How can a small helical protein grip a surface that mixes exposed hydrocarbon with acidic side chains? This site on the DNA mimic protein DMP19 C-terminal domain-containing protein, from Hyphomicrobiaceae, offers leucines and tryptophans among aspartates and glutamates, so an 85-residue minibinder must match both shape and charge. All structures and outcomes here come from computation, not from measurement.

Target: MDLSRSDDLILDAAWRMSLNKLARDAKGRFSESRLAEEVSDAANTNEPYSTVLIVLSAQGIIDNGGLCAFLESDWPHSPPYDLFTVRCRKIGATASAQAITSAIDWLGLEEPHLEQAKRDALLDDFRDDETGTHLLHKLGASIYDDDVWQKLVDFIKDNSDYFDQQI

Starting design: MDEEKREKLIFKARRVARSLEEGGGPDVKEEVIDFLEEVAEYLSENPEYKSVVSFIKQLIKFMKKNDNIDKRFYRFIVIKFEVAL

Computed backbone of the complex, before any changes:
Amino acid sequence: MDLSRSDDLILDAAWRMSLNKLARDAKGRFSESRLAEEVSDAANTNEPYSTVLIVLSAQGIIDNGGLCAFLESDWPHSPPYDLFTVRCRKIGATASAQAITSAIDWLGLEEPHLEQAKRDALLDDFRDDETGTHLLHKLGASIYDDDVWQKLVDFIKDNSDYFDQQI
Amino acid sequence: MDEEKREKLIFKARRVARSLEEGGGPDVKEEVIDFLEEVAEYLSENPEYKSVVSFIKQLIKFMKKNDNIDKRFYRFIVIKFEVAL
Repeated sequence: MDLSRSDDLILDAAWRMSLNKLARDAKGRFSESRLAEEVSDAANTNEPYSTVLIVLSAQGIIDNGGLCAFLESDWPHSPPYDLFTVRCRKIGATASAQAITSAIDWLGLEEPHLEQAKRDALLDDFRDDETGTHLLHKLGASIYDDDVWQKLVDFIKDNSDYFDQQI
Repeated sequence: MDEEKREKLIFKARRVARSLEEGGGPDVKEEVIDFLEEVAEYLSENPEYKSVVSFIKQLIKFMKKNDNIDKRFYRFIVIKFEVAL
């Protein structure tokens, strides 16, 4: 990987390489296509690919729909949320990991990852808020201030040997 | 699964990805949604992909609800399903 490229080129290349790694490692283990297993099997994929897969997937949603969209999402096979927070901490995105944890705690559900309908119903409290002061706005702001994309790019650069193949 | 349909989808993924690299144009959202709808239709022929099809439908709903989805997000989605096909 040419580390002098723009951040977007670095992210795209690492994303593609991590997906290819996941697809190869899953081949022959599953009756489903590798499409179904991307996020739930990323925890079983070798680092640093696992962290790229999981952090990029989560931050892509959060950037474009906030924590509301992230909590609405029902990822294939409904993986537990510590899958995301552990990997955020691995790249130094500690404030983001804490914000996600606080958002999950706000739901007050026993197994929140398995209860998409209840999560969606609880999120009406956020959707109906016209003041812009809901807790999820504050938590989302702390993720934005944590510079997750830059930390992910730095993580990829710090692990360049794993991405130092012709792209 | 139908290999001809799969190959057509891979070709479409590459075309949409190229469009995104060139700036995307005003119709990129609809191009990505159209691609995802075709992937979901293709996969729905096999019930083993039911959870993936459900996830694709969630992505389409998300894209339709949000006017300002960034091009980085579209690139990641298209790359994901190109690799997976």

Each candidate edits the template, the best binder so far.

## Candidate 1

Binder A84, in helix 4, rests on target L35. What does A84R do?

Computed binding holds steady, and the template stays. The arginine keeps L35, reaches target L19 and L22, and hydrogen-bonds to the backbone of target L19 and R34. Extra contacts need not improve a design.

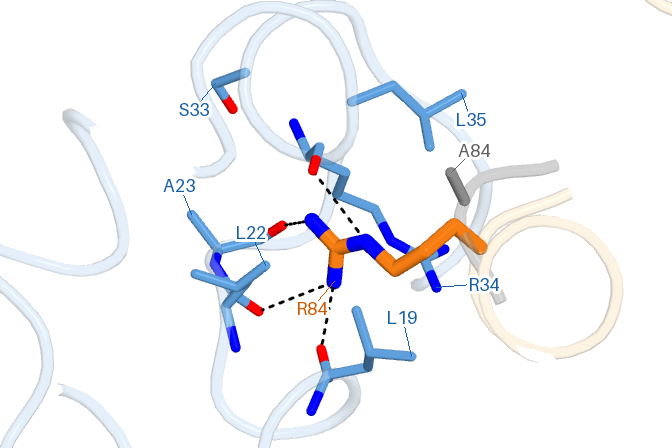
A84R beside target L19, L22, R34 and L35, with the old side chain gray, the new one orange and target residues blue. Each close-up shows one of several predicted models, with close polar atoms joined by dashes; the text follows the consensus of the predictions, so the two can differ.

## Candidate 2

Binder V52 touches target L35 and A36, F73 lies against target G60, I61 and N64, and F76 meets target L11, W15, L56 and W149. L85 has no steady partner. How do V52L, F73Y, F76R and L85H fare?

The candidate ranks far lower and is dropped. L52 trades target L35 for E32, Y73 loses target I61, and R76 loses target L11 and W149. Thinner nonpolar packing or a charge in hydrophobic surroundings may contribute, but no edit is isolated.

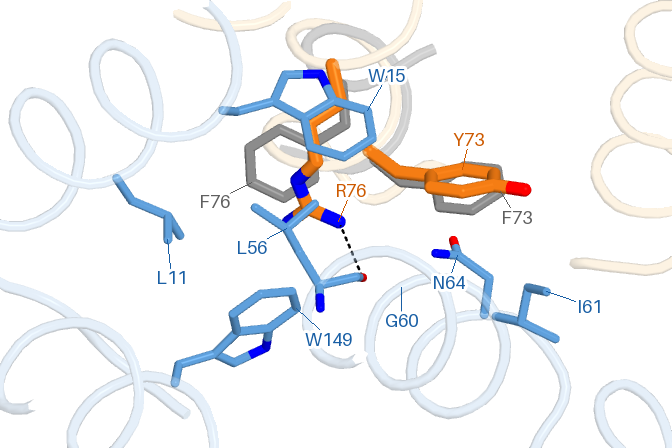
F76R and F73Y near target W15, L56, I61 and N64.

## Candidate 3

In helix 4, binder V83 contacts target L19 and hydrogen-bonds through its backbone to target R34. Does V83I matter?

The ranking barely moves, so valine stays. Isoleucine keeps L19 and adds target R16 but loses the hydrogen bond, perhaps an even trade.

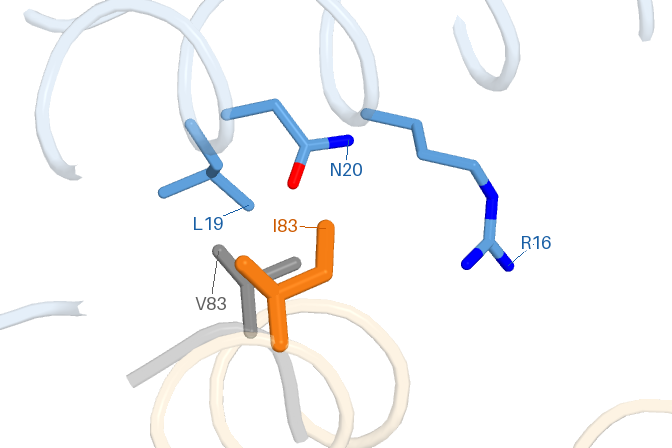
V83I beside target R16, L19 and N20.

## Candidate 4

Binder D70, in the loop before helix 4, hydrogen-bonds to target N64 and lies near target D63. What follows from D70S?

Computed binding goes up, and this becomes the template. Serine preserves the bonds to N64 without putting a negative charge beside D63. Relief of that repulsion is the likely reason.

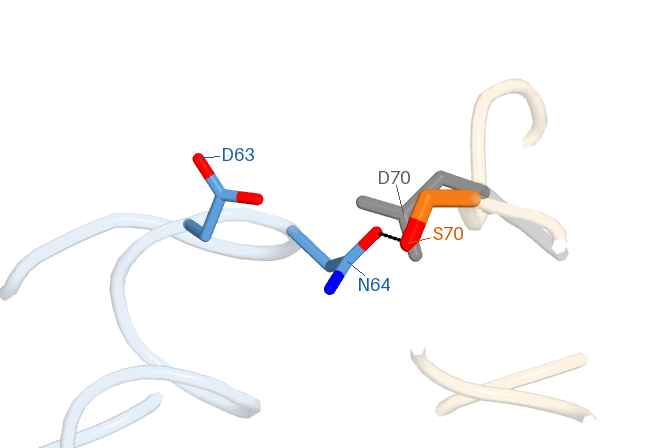
D70S beside target D63 and N64.

## Candidate 5

Binder R6 sits near target R29, E82 forms a salt bridge with target R16, L85 touches target F30, and F81 has no steady partner. What about R6K, F81M, E82Q and L85P?

This candidate is predicted to bind much more weakly and is discarded. K6 and M81 make no steady contact, Q82 hydrogen-bonds to R16, and P85 only grazes F30. Proline might disturb the end of helix 4, but these contacts do not establish a cause.

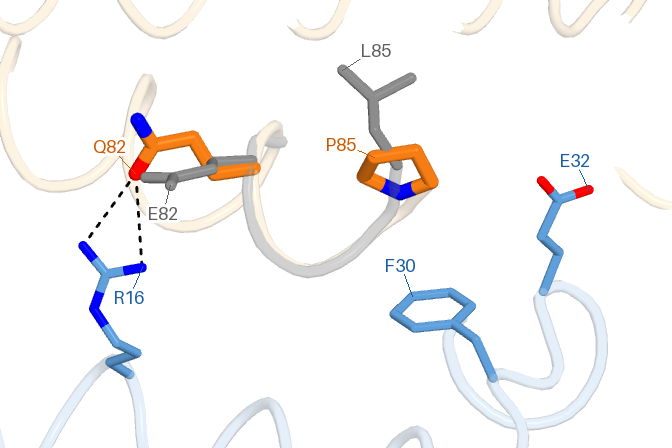
L85P and E82Q with target R16, F30 and E32.

## Candidate 6

In helix 3, binder F62 covers target I61, N64, G65 and A69, and K65 pairs with target E72. In helix 4, F76 meets target L11, D12, W15, L56 and W149, and A84 touches target F30 and L35. How do F62L, K65R, F76Q and A84I compare?

They rank higher, and all four enter the template. L62 keeps only N64, R65 retains the salt bridge, Q76 keeps W15 and L56, and I84 brushes target L19. Binder N66 gains a hydrogen bond to the backbone of target N64.

With so much packing lost, the contacts explain the gain poorly, and no single edit earns credit. Q76 gives up target L11 and W149 just as R76 did, so that loss alone is unlikely to explain candidate 2.

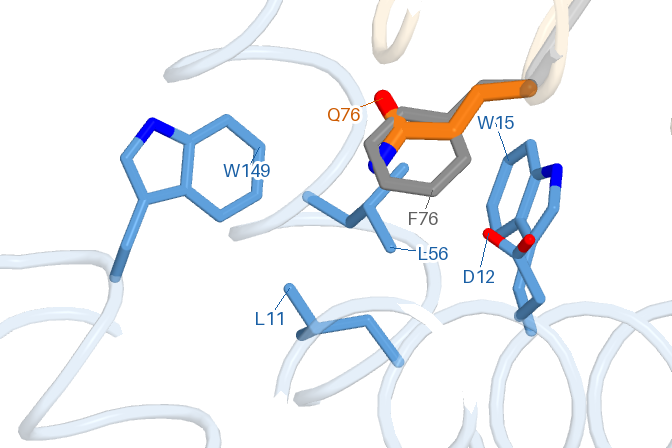
F76Q among target L11, D12, W15, L56 and W149.

## Candidate 7

Binder L62 touches target N64, R65 pairs with target E72, F73 covers target G60, I61 and N64, and E82 pairs with target R16. What do L62T, R65Y, F73L and E82D bring?

Computed binding goes down, leaving the template in place. T62 makes only glancing contact, Y65 loses the salt bridge, and L73 no longer reaches I61, while D82 still pairs with R16. The losses at 65 and 73 are plausible causes, although binder K61 takes over the pairing with E72.

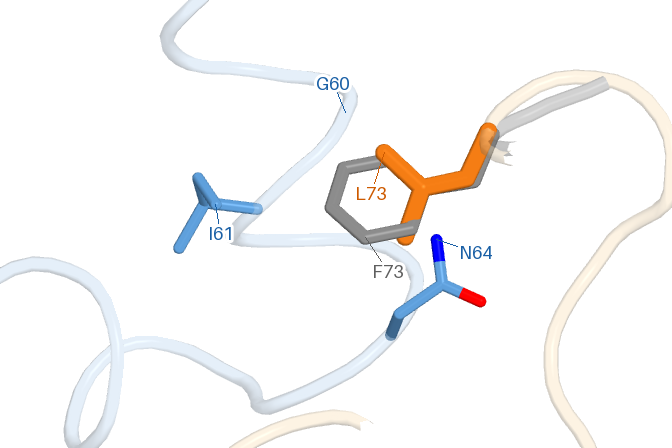
F73L against target G60, I61 and N64.

## Candidate 8

Binder L62 again starts against target N64. What does L62T do alone?

The rank is essentially unchanged, and leucine stays. Threonine still touches N64, though binder Q58 loses its hydrogen bond to target D74. Candidate 7's decline therefore probably involves its other edits.

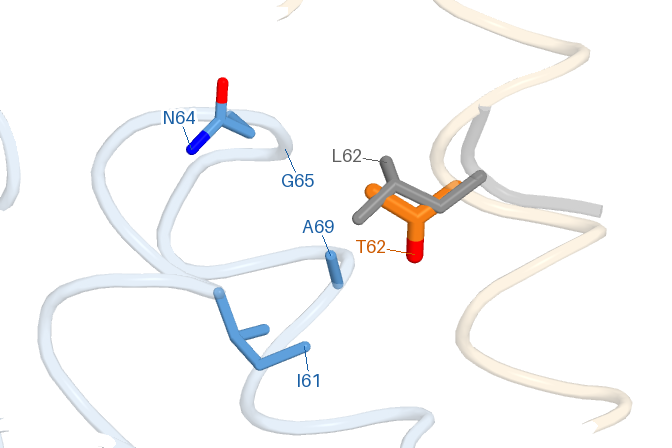
L62T near target I61, N64, G65 and A69.

## Candidate 9

Binder E48 grazes target E32 and S33, Q58 meets target S73 and D74, F73 covers target G60, I61 and N64, and I79 lies on target D12, W15 and R16. Where do E48N, Q58P, F73Q and I79M lead?

The candidate ranks far lower and is set aside. The model cannot place it reliably, so its contacts are unknown. Proline could disrupt helix 3, and glutamine removes an interface ring, but both explanations are conjecture.

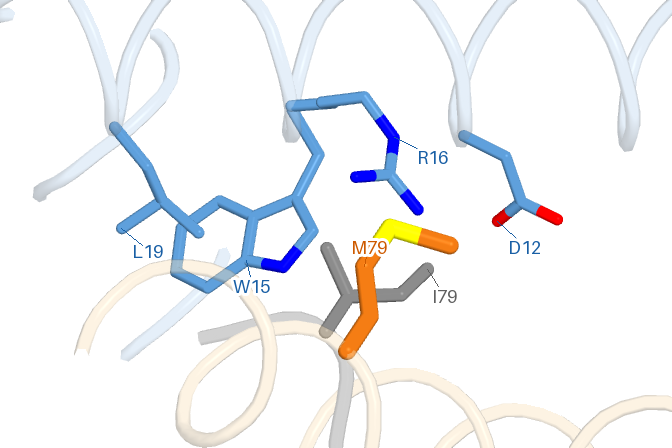
I79M with target D12, W15, R16 and L19.

## Candidate 10

Binder G23 in a loop, K29 and E45 in helix 2, and V52 in helix 3 all lack steady target contacts. Do G23E, K29R, E45Q and V52A register?

Computed binding stays level, and none is kept. Only A52 reaches the target, brushing L35. These positions probably contribute little to the interface.

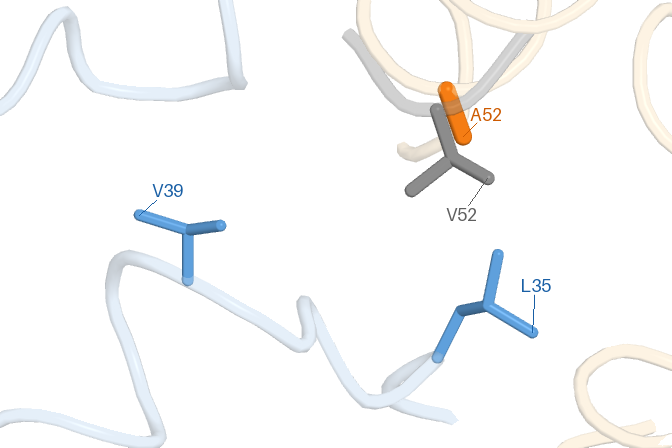
V52A near target L35 and V39.

## Candidate 11

In helix 3, binder F55 rests on target W75 and P76, Q58 meets target S73 and D74, and L59 grazes target I61. F73 covers target G60, I61 and N64. What happens with F55Y, Q58I, L59F and F73R?

Computed binding falls sharply, so the template stands. The binder shifts, all three edited helix 3 positions lose contact, and binder R65 parts from target E72. R73 misses I61, as tyrosine and leucine did. That patch may prefer phenylalanine, though position 73 never changes alone.

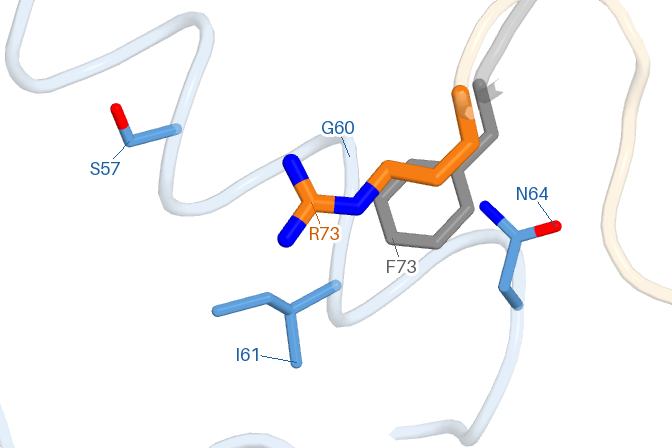
F73R beside target S57, G60, I61 and N64.

## Candidate 12

Binder F55 sits on target W75 and P76, and K80 on target W15 and L19, while M1 and D67 have no steady partners. What is the effect of M1L, F55R, D67E and K80L?

The candidate ranks about level and is not adopted. R55 only skims target D74, W75 and P76, while L80 keeps both of lysine's partners. The ring at 55 seems dispensable here, and position 80 may mainly supply hydrocarbon.

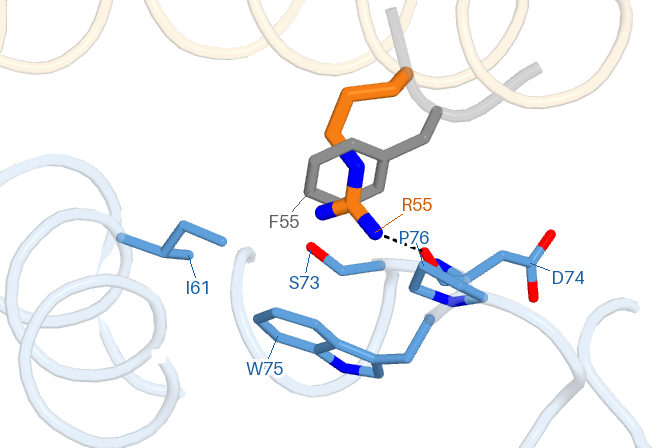
F55R near target D74, W75 and P76.

## Candidate 13

Binder E48 grazes target E32 and S33, and L59 grazes target I61. S51 touches target P76 and hydrogen-bonds to the backbone of target H77, while E82 pairs with target R16. How do E48I, S51A, L59I and E82P perform?

Predicted binding is much the same, and the template remains. I48 settles against E32 and I59 against I61, A51 keeps only P76, and P82 loses the salt bridge. Either the lost polar bonds matter little or new packing offsets them, which casts doubt on E82Q as the cause in candidate 5.

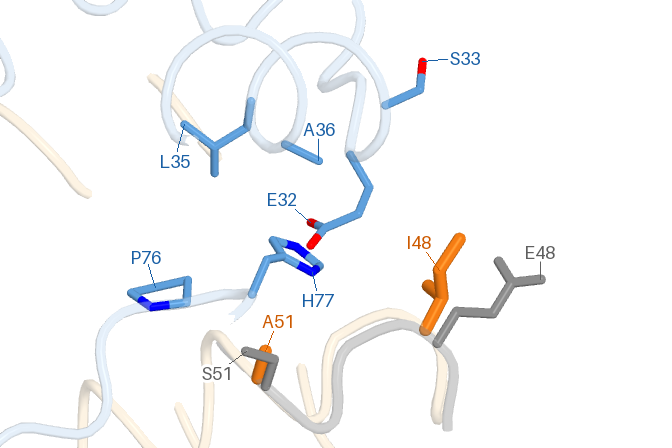
S51A and E48I with target E32, S33, P76 and H77.

## Candidate 14

Binder L62 touches target N64, and K80 meets target W15 and L19. In helix 4, R72 pairs with target D8 and contacts target L11 and W149, while R75 pairs with target D8 and D12. What comes of L62Q, R72A, R75N and K80W?

The candidate is predicted to bind more weakly and is rejected. The binder shifts, A72 loses contact, and N75 merely brushes D12. W80 keeps its partners, and Q62 gains hydrogen bonds to target A69, E72 and S73. Losing both arginines at an acidic patch probably outweighs those gains.

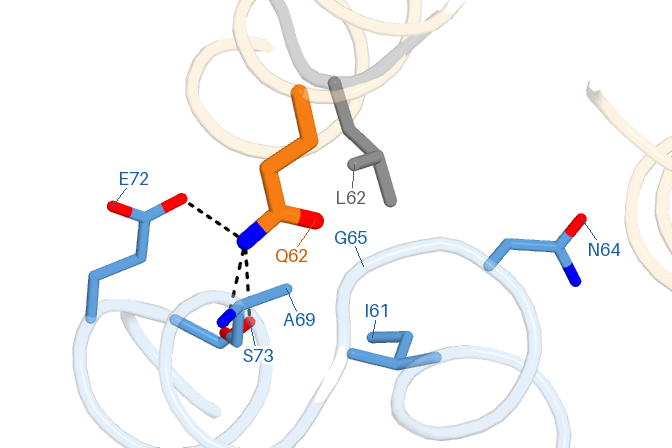
L62Q among target N64, A69, E72 and S73.

## Candidate 15

Binder S51, in helix 3, touches target P76 and hydrogen-bonds to the backbone of target H77. What does S51Q change?

Computed binding shows no clear change, so serine stays. Glutamine makes the same contacts, suggesting room for either polar side chain.

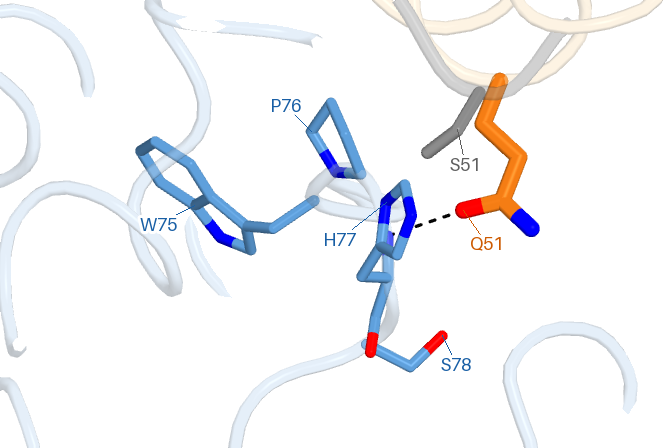
S51Q beside target W75, P76, H77 and S78.

## The final design

Candidate 6 is the overall best, carrying D70S, F62L, K65R, F76Q and A84I. It ranks far higher than the start, with a confidently modelled interface.

Final design: MDEEKREKLIFKARRVARSLEEGGGPDVKEEVIDFLEEVAEYLSENPEYKSVVSFIKQLIKLMKRNDNISKRFYRQIVIKFEVIL

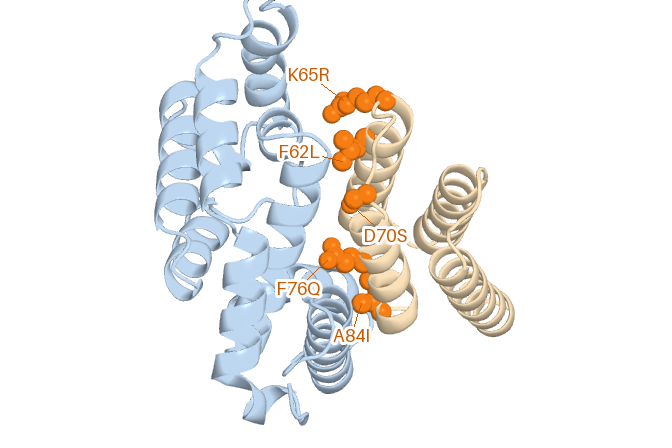
The final complex, with the target pale blue, the binder pale orange and side chains that differ from the start as orange spheres.

The predictions favor an interface carried by binder helix 4, supported by helix 3 and the loop between them. The clearest preference is a small, neutral hydrogen-bonding residue at binder position 70, beside target D63 and N64. Grouped edits suggest keeping arginines at 72 and 75 for target D8 and D12, a positive side chain at 65 for target E72, and phenylalanine at 73 for target G60, I61 and N64.

Around target W15 and L19, binder Q76, I79, K80 and V83 supply packing, with no apparent need for a ring at 76. Binder positions 51, 62 and 83 tolerate some variation. The predictions argue against a negative charge at 70 and, less certainly, against removing the arginine pair, replacing F73, or putting proline within helix 3.